# Reading the interface between a minibinder and a Ceraceosorus barrel protein

The surface covered by the binder was a patch of strands, bordered by a cysteine-containing loop and short stretches of helix. It belonged to the RlpA-like double-psi beta-barrel domain-containing protein from Ceraceosorus, and the sequence used may be just one domain of that protein. The binder, a 74-residue minibinder, lay against it with its first two helices.

Target sequence: MRARDGNHHHHSHKKANNRIKTGAKITFYAVRPHHHSGEQLAKPSCGGSTPKDEDMIAAAPANSPAKCGDHVTIKHGSKEVTVKVIDTCEGCPKMGLDLSKGAFQKLATLDAGVIEGAQFWIN

Starting binder: MSLEELKEEYYRLTRQVAWSEGWNPKDYEEARRLIEQLRELLRAIEKMSPEEKEAGIREVERIMKRLREVIARQ

All structures and outcomes here were computed, and none was measured in an assay. Each trial edited the baseline, the best design so far, and was compared with it. Edited residues always belonged to the binder, and the residues they touched to the target.

## The cysteine loop and the charged contacts

Trial 1 put methionine in place of Trp19, on the first helix. Tryptophan had hydrogen-bonded to Thr27 and rested against it, Cys89, Gly91, Cys92, Pro93 and Asp98. The predicted effect on binding was unfavorable. Methionine touched Lys25, Thr27, Cys92 and Pro93, but could not keep the hydrogen bond, a likely cost. Elsewhere, binder Tyr28 lost its hydrogen bond to target Glu116, while binder Glu8 gained one to His34 and binder Arg15 formed a salt bridge with Asp98.

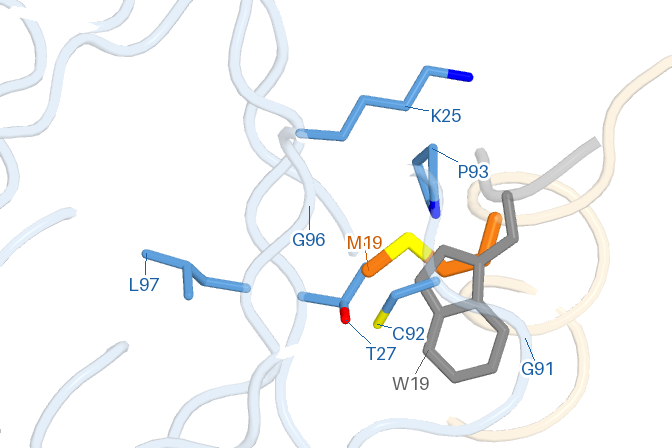
Methionine in place of Trp19 near target Thr27, Cys92 and Pro93, with the old side chain gray, the new one orange and target residues blue. In every panel, a dashed line is a polar contact in that particular model; the description keeps to bonds found in a majority of the models.

Trial 2 put tyrosine in place of Arg39, on the second helix. Arginine had lain against Asp111, forming a salt bridge with it and a hydrogen bond to its backbone. With tyrosine there, the binder was expected to bind far worse. No reliable pose emerged, but a stiff, neutral ring seemed a poor substitute for a flexible cation beside an aspartate.

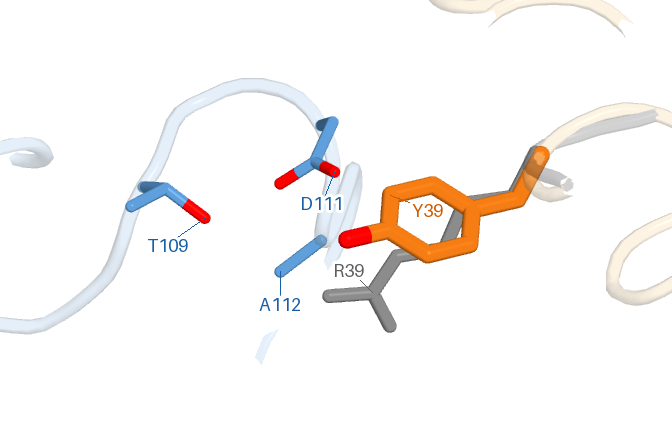
Tyrosine in place of Arg39, overlaid on the baseline pose, near target Asp111 and Ala112.

Trial 3 combined methionine in place of Glu8, tryptophan in place of Tyr11 and aspartate in place of Arg43. Glu8 had formed a salt bridge with Lys101, and Arg43 with Asp111, while Tyr11 had leaned on Phe28 and Leu110. Predicted binding deteriorated sharply, and the binder's placement became uncertain. Removing those bridges and bringing a negative charge toward Asp111 may both have hurt, though the edits could not be separated.

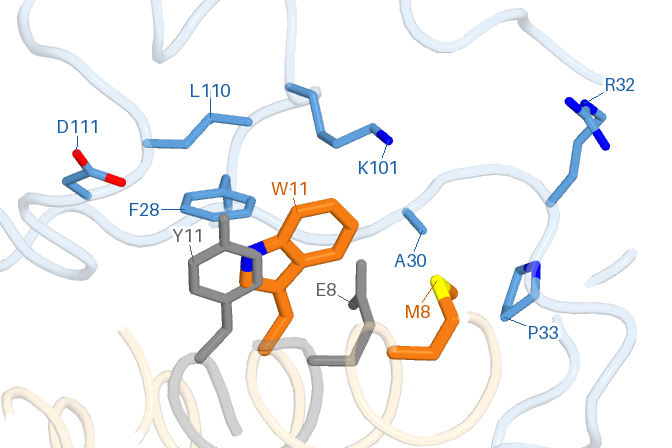
Tryptophan in place of Tyr11 and methionine in place of Glu8, near target Phe28, Lys101 and Leu110.

Trial 4 put methionine in place of Arg39, the charged partner of Asp111. This variant was predicted to bind worse. Methionine still touched Asp111, but the salt bridge and hydrogen bond were gone, suggesting that a long, flexible side chain was not enough without charge.

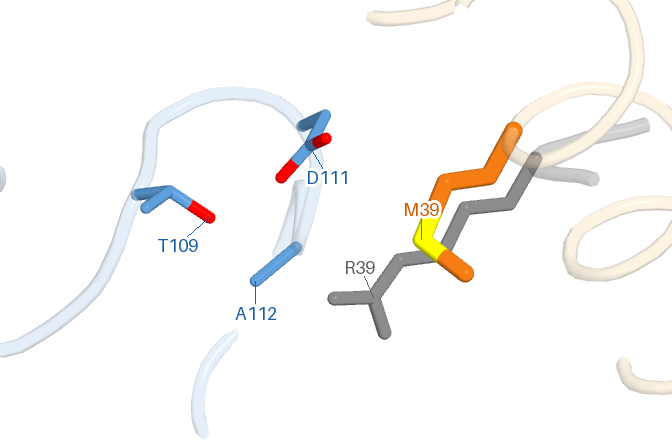
Methionine in place of Arg39, near target Thr109, Asp111 and Ala112.

Trial 5 put aspartate in place of Glu8, which had paired with Lys101. The computed effect on binding was unfavorable. Aspartate made no lasting target contact, although binder Arg15 again bridged to Asp98. It has the same charge as glutamate but is one carbon shorter, so it probably could not reach the lysine.

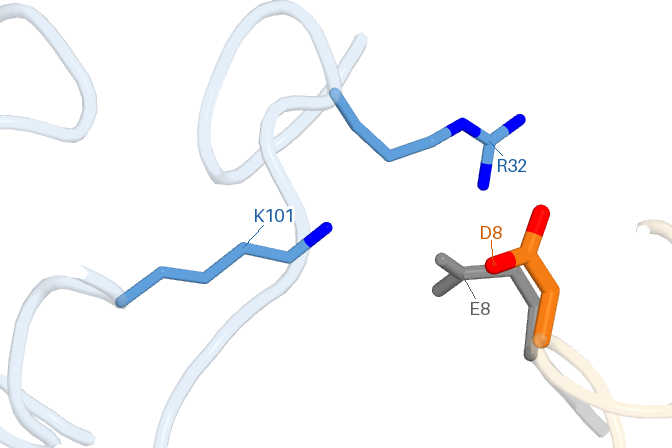
Aspartate in place of Glu8, near target Arg32 and Lys101.

## The aromatic side chains of the first helix

Trial 6 put tryptophan in place of Tyr11, whose ring had rested on Phe28 and Leu110. With this edit alone, the binder was modelled as binding worse. Tryptophan kept those contacts and hydrogen-bonded to the Leu110 backbone, and the bridge from binder Arg15 to Asp98 appeared. However, binder Glu8 lost its bridge to Lys101. The larger ring may have gained locally while disturbing a neighbor one helical turn away.

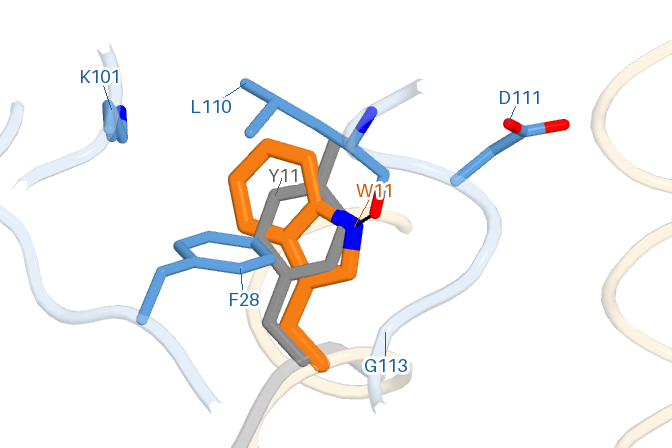
Tryptophan in place of Tyr11, near target Phe28, Lys101 and Leu110.

Trial 7 put histidine in place of Trp19, which had hydrogen-bonded to Thr27 and covered the loop from Cys89 to Pro93. Predicted binding improved greatly, and this design became the baseline. Histidine kept the hydrogen bond but rested only on Gly91 and Cys92. A compact polar ring perhaps fitted more easily than tryptophan while supplying the bond that methionine lacked. Binder Arg15 also bridged to Asp98, but that had happened in losing variants too and could not explain the gain alone.

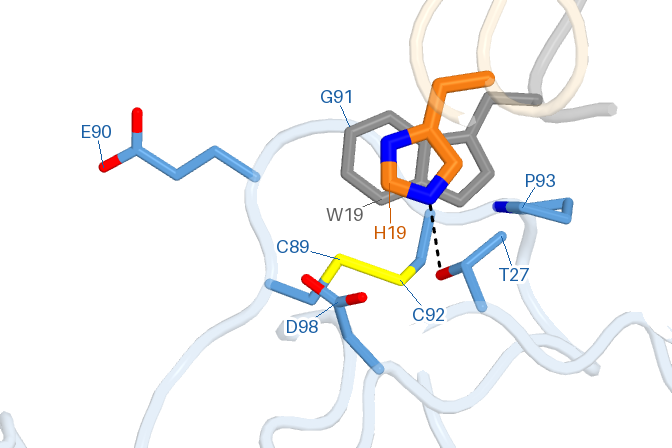
Histidine in place of Trp19, near target Thr27, Gly91, Cys92 and Asp98.

Trial 8, now carrying His19, combined aspartate in place of Glu8, phenylalanine in place of Tyr11 and aspartate in place of Thr14. The old residues had met Lys101, the Phe28 and Leu110 patch, and Gly113 and Val114, respectively. The variant was predicted to bind far worse, with no dependable pose. Asp8 had already been unfavorable alone, and a charge against nonpolar Val114 may have added to the cost.

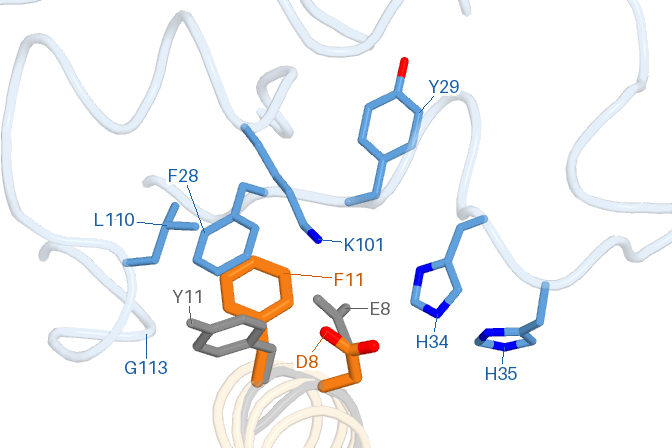
Phenylalanine in place of Tyr11 and aspartate in place of Glu8, overlaid on the baseline pose, near target Phe28, Lys101 and Leu110.

Trial 9 combined aspartate in place of Glu8, arginine in place of Tyr11 and lysine in place of Arg39. The originals had engaged Lys101, Phe28 with Leu110, and Asp111, respectively. The predicted effect on binding was strongly unfavorable, and the complex could not be modelled with confidence. Besides shortening the acid, this set offered a charge to a hydrophobic patch, a possible further penalty.

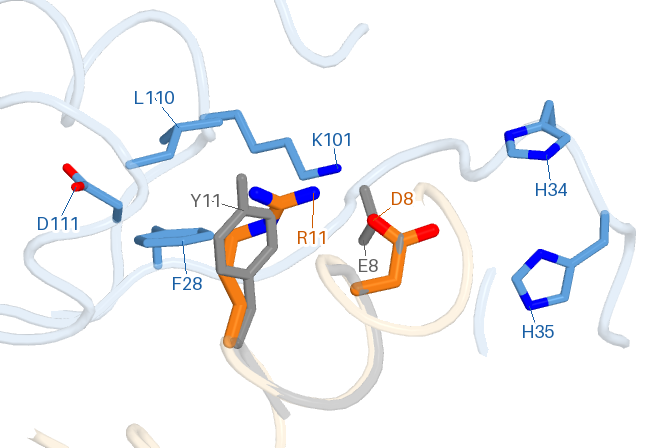
Arginine in place of Tyr11 and aspartate in place of Glu8, overlaid on the baseline pose, near target Phe28, Lys101 and Leu110.

## Around Val114 and the neighboring strand

Trial 10 combined phenylalanine in place of Tyr10, glycine in place of Ala18 and asparagine in place of Tyr28. Tyr10 had lain against Asp111 and hydrogen-bonded to its backbone. Ala18 had touched Val114 and bonded to Lys25 through its own backbone, while Tyr28 only grazed Glu116. With these edits, the binder was expected to bind far worse. Its position was unresolved, but phenylalanine lacks tyrosine's hydroxyl and glycine tends to loosen helices, so either could have contributed.

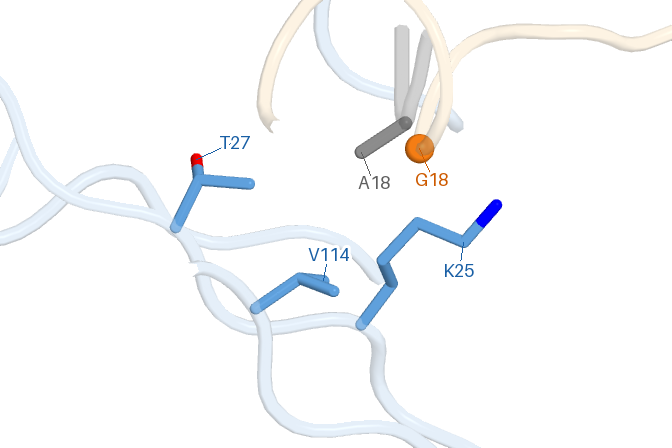
Glycine in place of Ala18, overlaid on the baseline pose, near target Lys25, Thr27 and Val114.

Trial 11 combined methionine in place of Glu8, tryptophan in place of Tyr10 and methionine in place of Arg32. Glu8 had paired with Lys101, Tyr10 had held the Asp111 backbone, and Arg32 had just brushed Val114. Computed binding deteriorated steeply, and no trustworthy pose was found. Trading polar anchors for greasier side chains was a plausible cause.

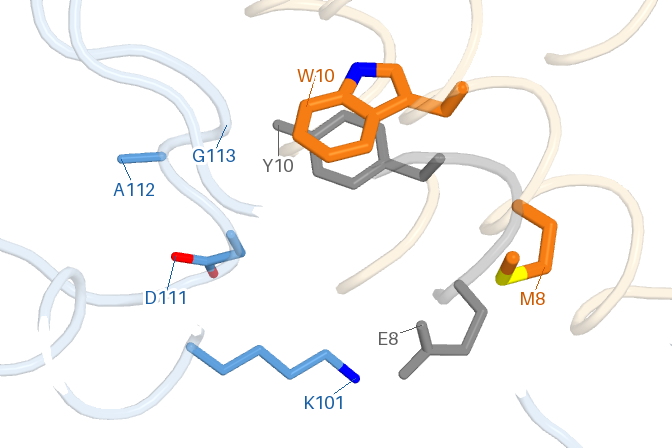
Tryptophan in place of Tyr10 and methionine in place of Glu8, near target Lys101 and Asp111.

Trial 12 combined phenylalanine in place of Tyr11, serine in place of Ala18 and leucine in place of Glu21. Tyr11 had covered Phe28 and Leu110, Ala18 had met Lys25 and Val114, and Glu21, in a loop, had skimmed Pro93. This variant was predicted to bind far worse. With its placement uncertain, no contacts explained why such modest edits cost so much.

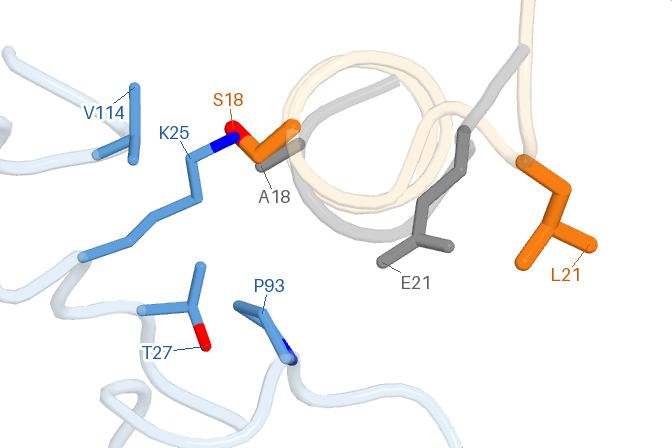
Serine in place of Ala18 and leucine in place of Glu21, overlaid on the baseline pose, near target Lys25, Pro93 and Val114.

Trial 13 combined methionine in place of Glu8, lysine in place of Arg15 and arginine in place of Glu21. Glu8 had bridged to Lys101, Arg15 had touched Thr27 and bridged to Asp98, and Glu21 had hardly reached Pro93. The modelled effect on binding was strongly unfavorable. Yet Lys15 kept arginine's contacts and bonded to the Phe28 backbone, Arg21 settled against Pro93, and binder His19 gained contact with Pro93 and a bond to the Gly91 backbone. Met8 had no stable partner, the evident loss, though the contacts did not explain the size of the drop.

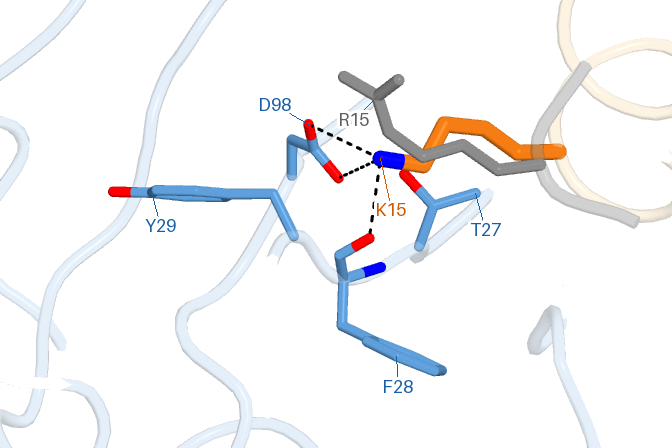
Lysine in place of Arg15, near target Thr27, Phe28 and Asp98.

Trial 14 combined asparagine in place of Thr14, asparagine in place of Ala18 and leucine in place of Arg39. Thr14 had touched Gly113 and Val114, Ala18 had met Val114 and Lys25, and Arg39 had paired with Asp111. With these edits, the binder was predicted to bind far worse and had no convincing pose. Polar amides faced a nonpolar surface and a hydrocarbon faced an acid, so any might have been mismatched.

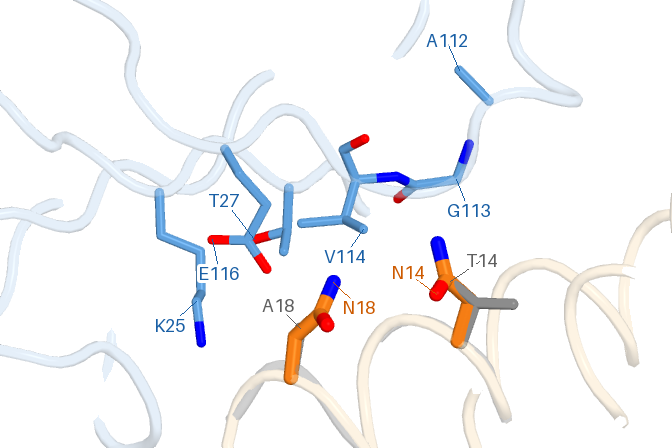
Asparagines in place of Ala18 and Thr14, overlaid on the baseline pose, near target Lys25, Gly113 and Val114.

Trial 15 put leucine in place of Ala18, which had nestled against Val114 with its backbone bonded to Lys25. Predicted binding deteriorated greatly, and the binder could not be placed reliably. A backbone bond needs a close approach, so there was probably no room for leucine. Glycine, serine and asparagine had also appeared here in losing designs, but only alongside other edits.

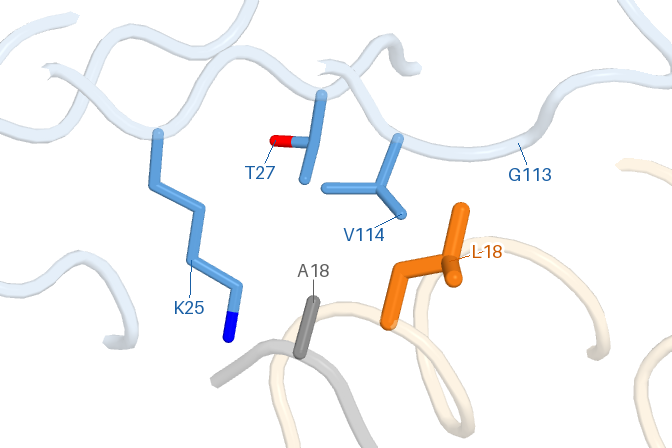
Leucine in place of Ala18, near target Lys25, Thr27 and Val114.

## Asp111 and the loop beyond it

Trial 16 combined leucine in place of Tyr10, histidine in place of Arg15 and leucine in place of Arg39. Tyr10 and Arg39 had both held Asp111, while Arg15 had met Thr27 and Asp98. The variant was expected to bind far worse. Leu10 lost steady contact, Leu39 merely touched Asp111, and His15 leaned on Tyr29 with a hydrogen bond to Asp98 replacing the salt bridge. Binder His19 gained packing against Thr27, but binder Ala18 left Val114. Weakening the polar contacts to both aspartates probably contributed.

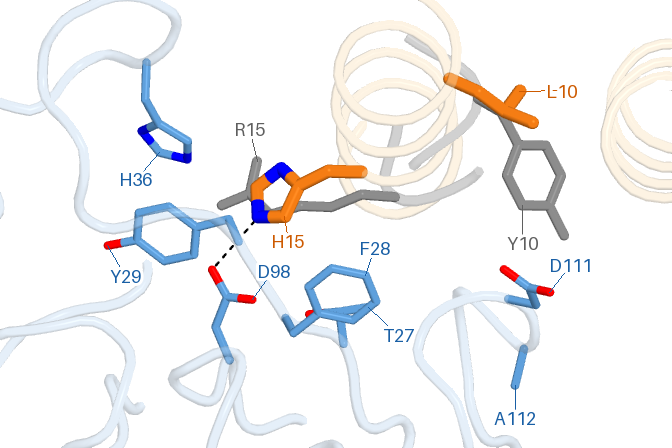
Histidine in place of Arg15 and leucine in place of Tyr10, near target Tyr29, Asp98 and Asp111.

Trial 17 put lysine in place of Arg39, which had lain against Asp111 and formed a salt bridge with it. The predicted effect on binding was about nil, and the baseline kept arginine. Lysine touched Asp111 without the bridge. Since neutral methionine and tyrosine had fared worse on the earlier baseline, nearby positive charge may have mattered more than an exact pairing.

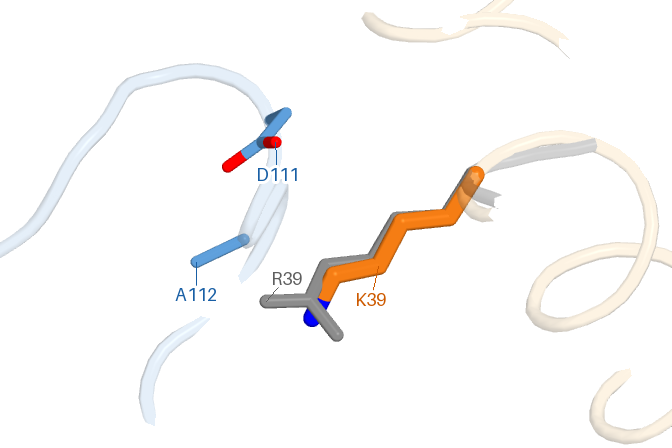
Lysine in place of Arg39, near target Asp111 and Ala112.

Trial 18 combined valine in place of Thr14, proline in place of Ser49 and glutamate in place of Ile57. Thr14 had rested on Gly113 and Val114, while Ser49, in a loop, and Ile57, on the third helix, had no lasting target contact. With these edits, the binder was predicted to bind better, and all three were carried forward. Val14 kept threonine's contacts, Pro49 and Glu57 still made none, and binder Arg39 gained contact with Ala112. Valine resembles threonine with a methyl replacing the hydroxyl, which may have suited the nonpolar surface. The distant edits could have affected the fold, however, so none could be credited alone.

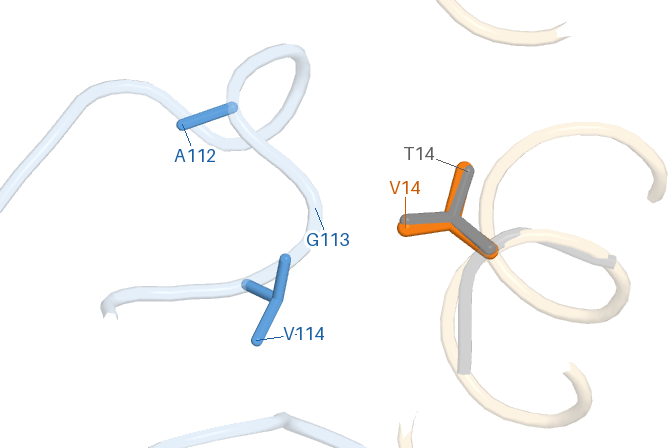
Valine in place of Thr14, near target Ala112, Gly113 and Val114.

## What the target wants from a binder

The best design overall came from trial 18 and carried Val14, His19, Pro49 and Glu57. Its interface was modelled with confidence, and it was predicted to bind far better than the start.

Final binder: MSLEELKEEYYRLVRQVAHSEGWNPKDYEEARRLIEQLRELLRAIEKMPPEEKEAGEREVERIMKRLREVIARQ

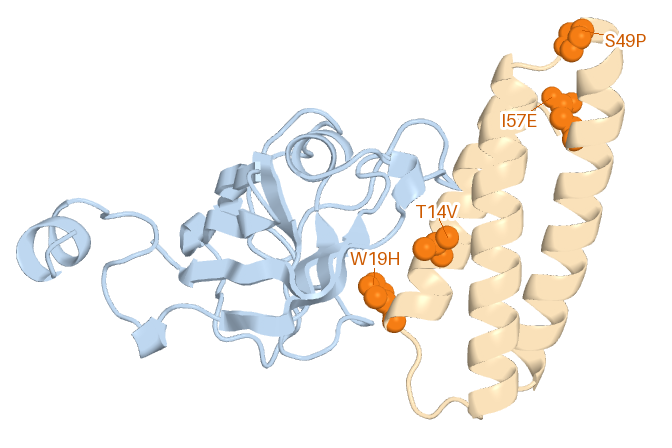
The whole final complex, with the target pale blue, the binder pale orange and side chains that differ from the start as orange spheres.

The predictions favored a close-fitting first helix. Binder position 19 did best with histidine, a compact ring that hydrogen-bonded to target Thr27. Position 18 favored alanine, and position 14 accommodated valine, both against target Val114. Tyr11 covered target Phe28 and Leu110, and Tyr10 bonded to the target's Asp111 backbone.

Around that core, they favored complementary charges: a glutamate at binder position 8 long enough to reach target Lys101, and arginine or lysine at 39 beside target Asp111. Arg15 and Arg43 paired with target Asp98 and Asp111, respectively, though neither was edited alone.

They disfavored bulk at binder position 18, tryptophan at 11, methionine at 19, a shorter acid at 8 and neutral side chains at 39. Extra contacts did not by themselves improve predicted binding, and the largest gain from a single edit came with a smaller side chain that kept its hydrogen bond.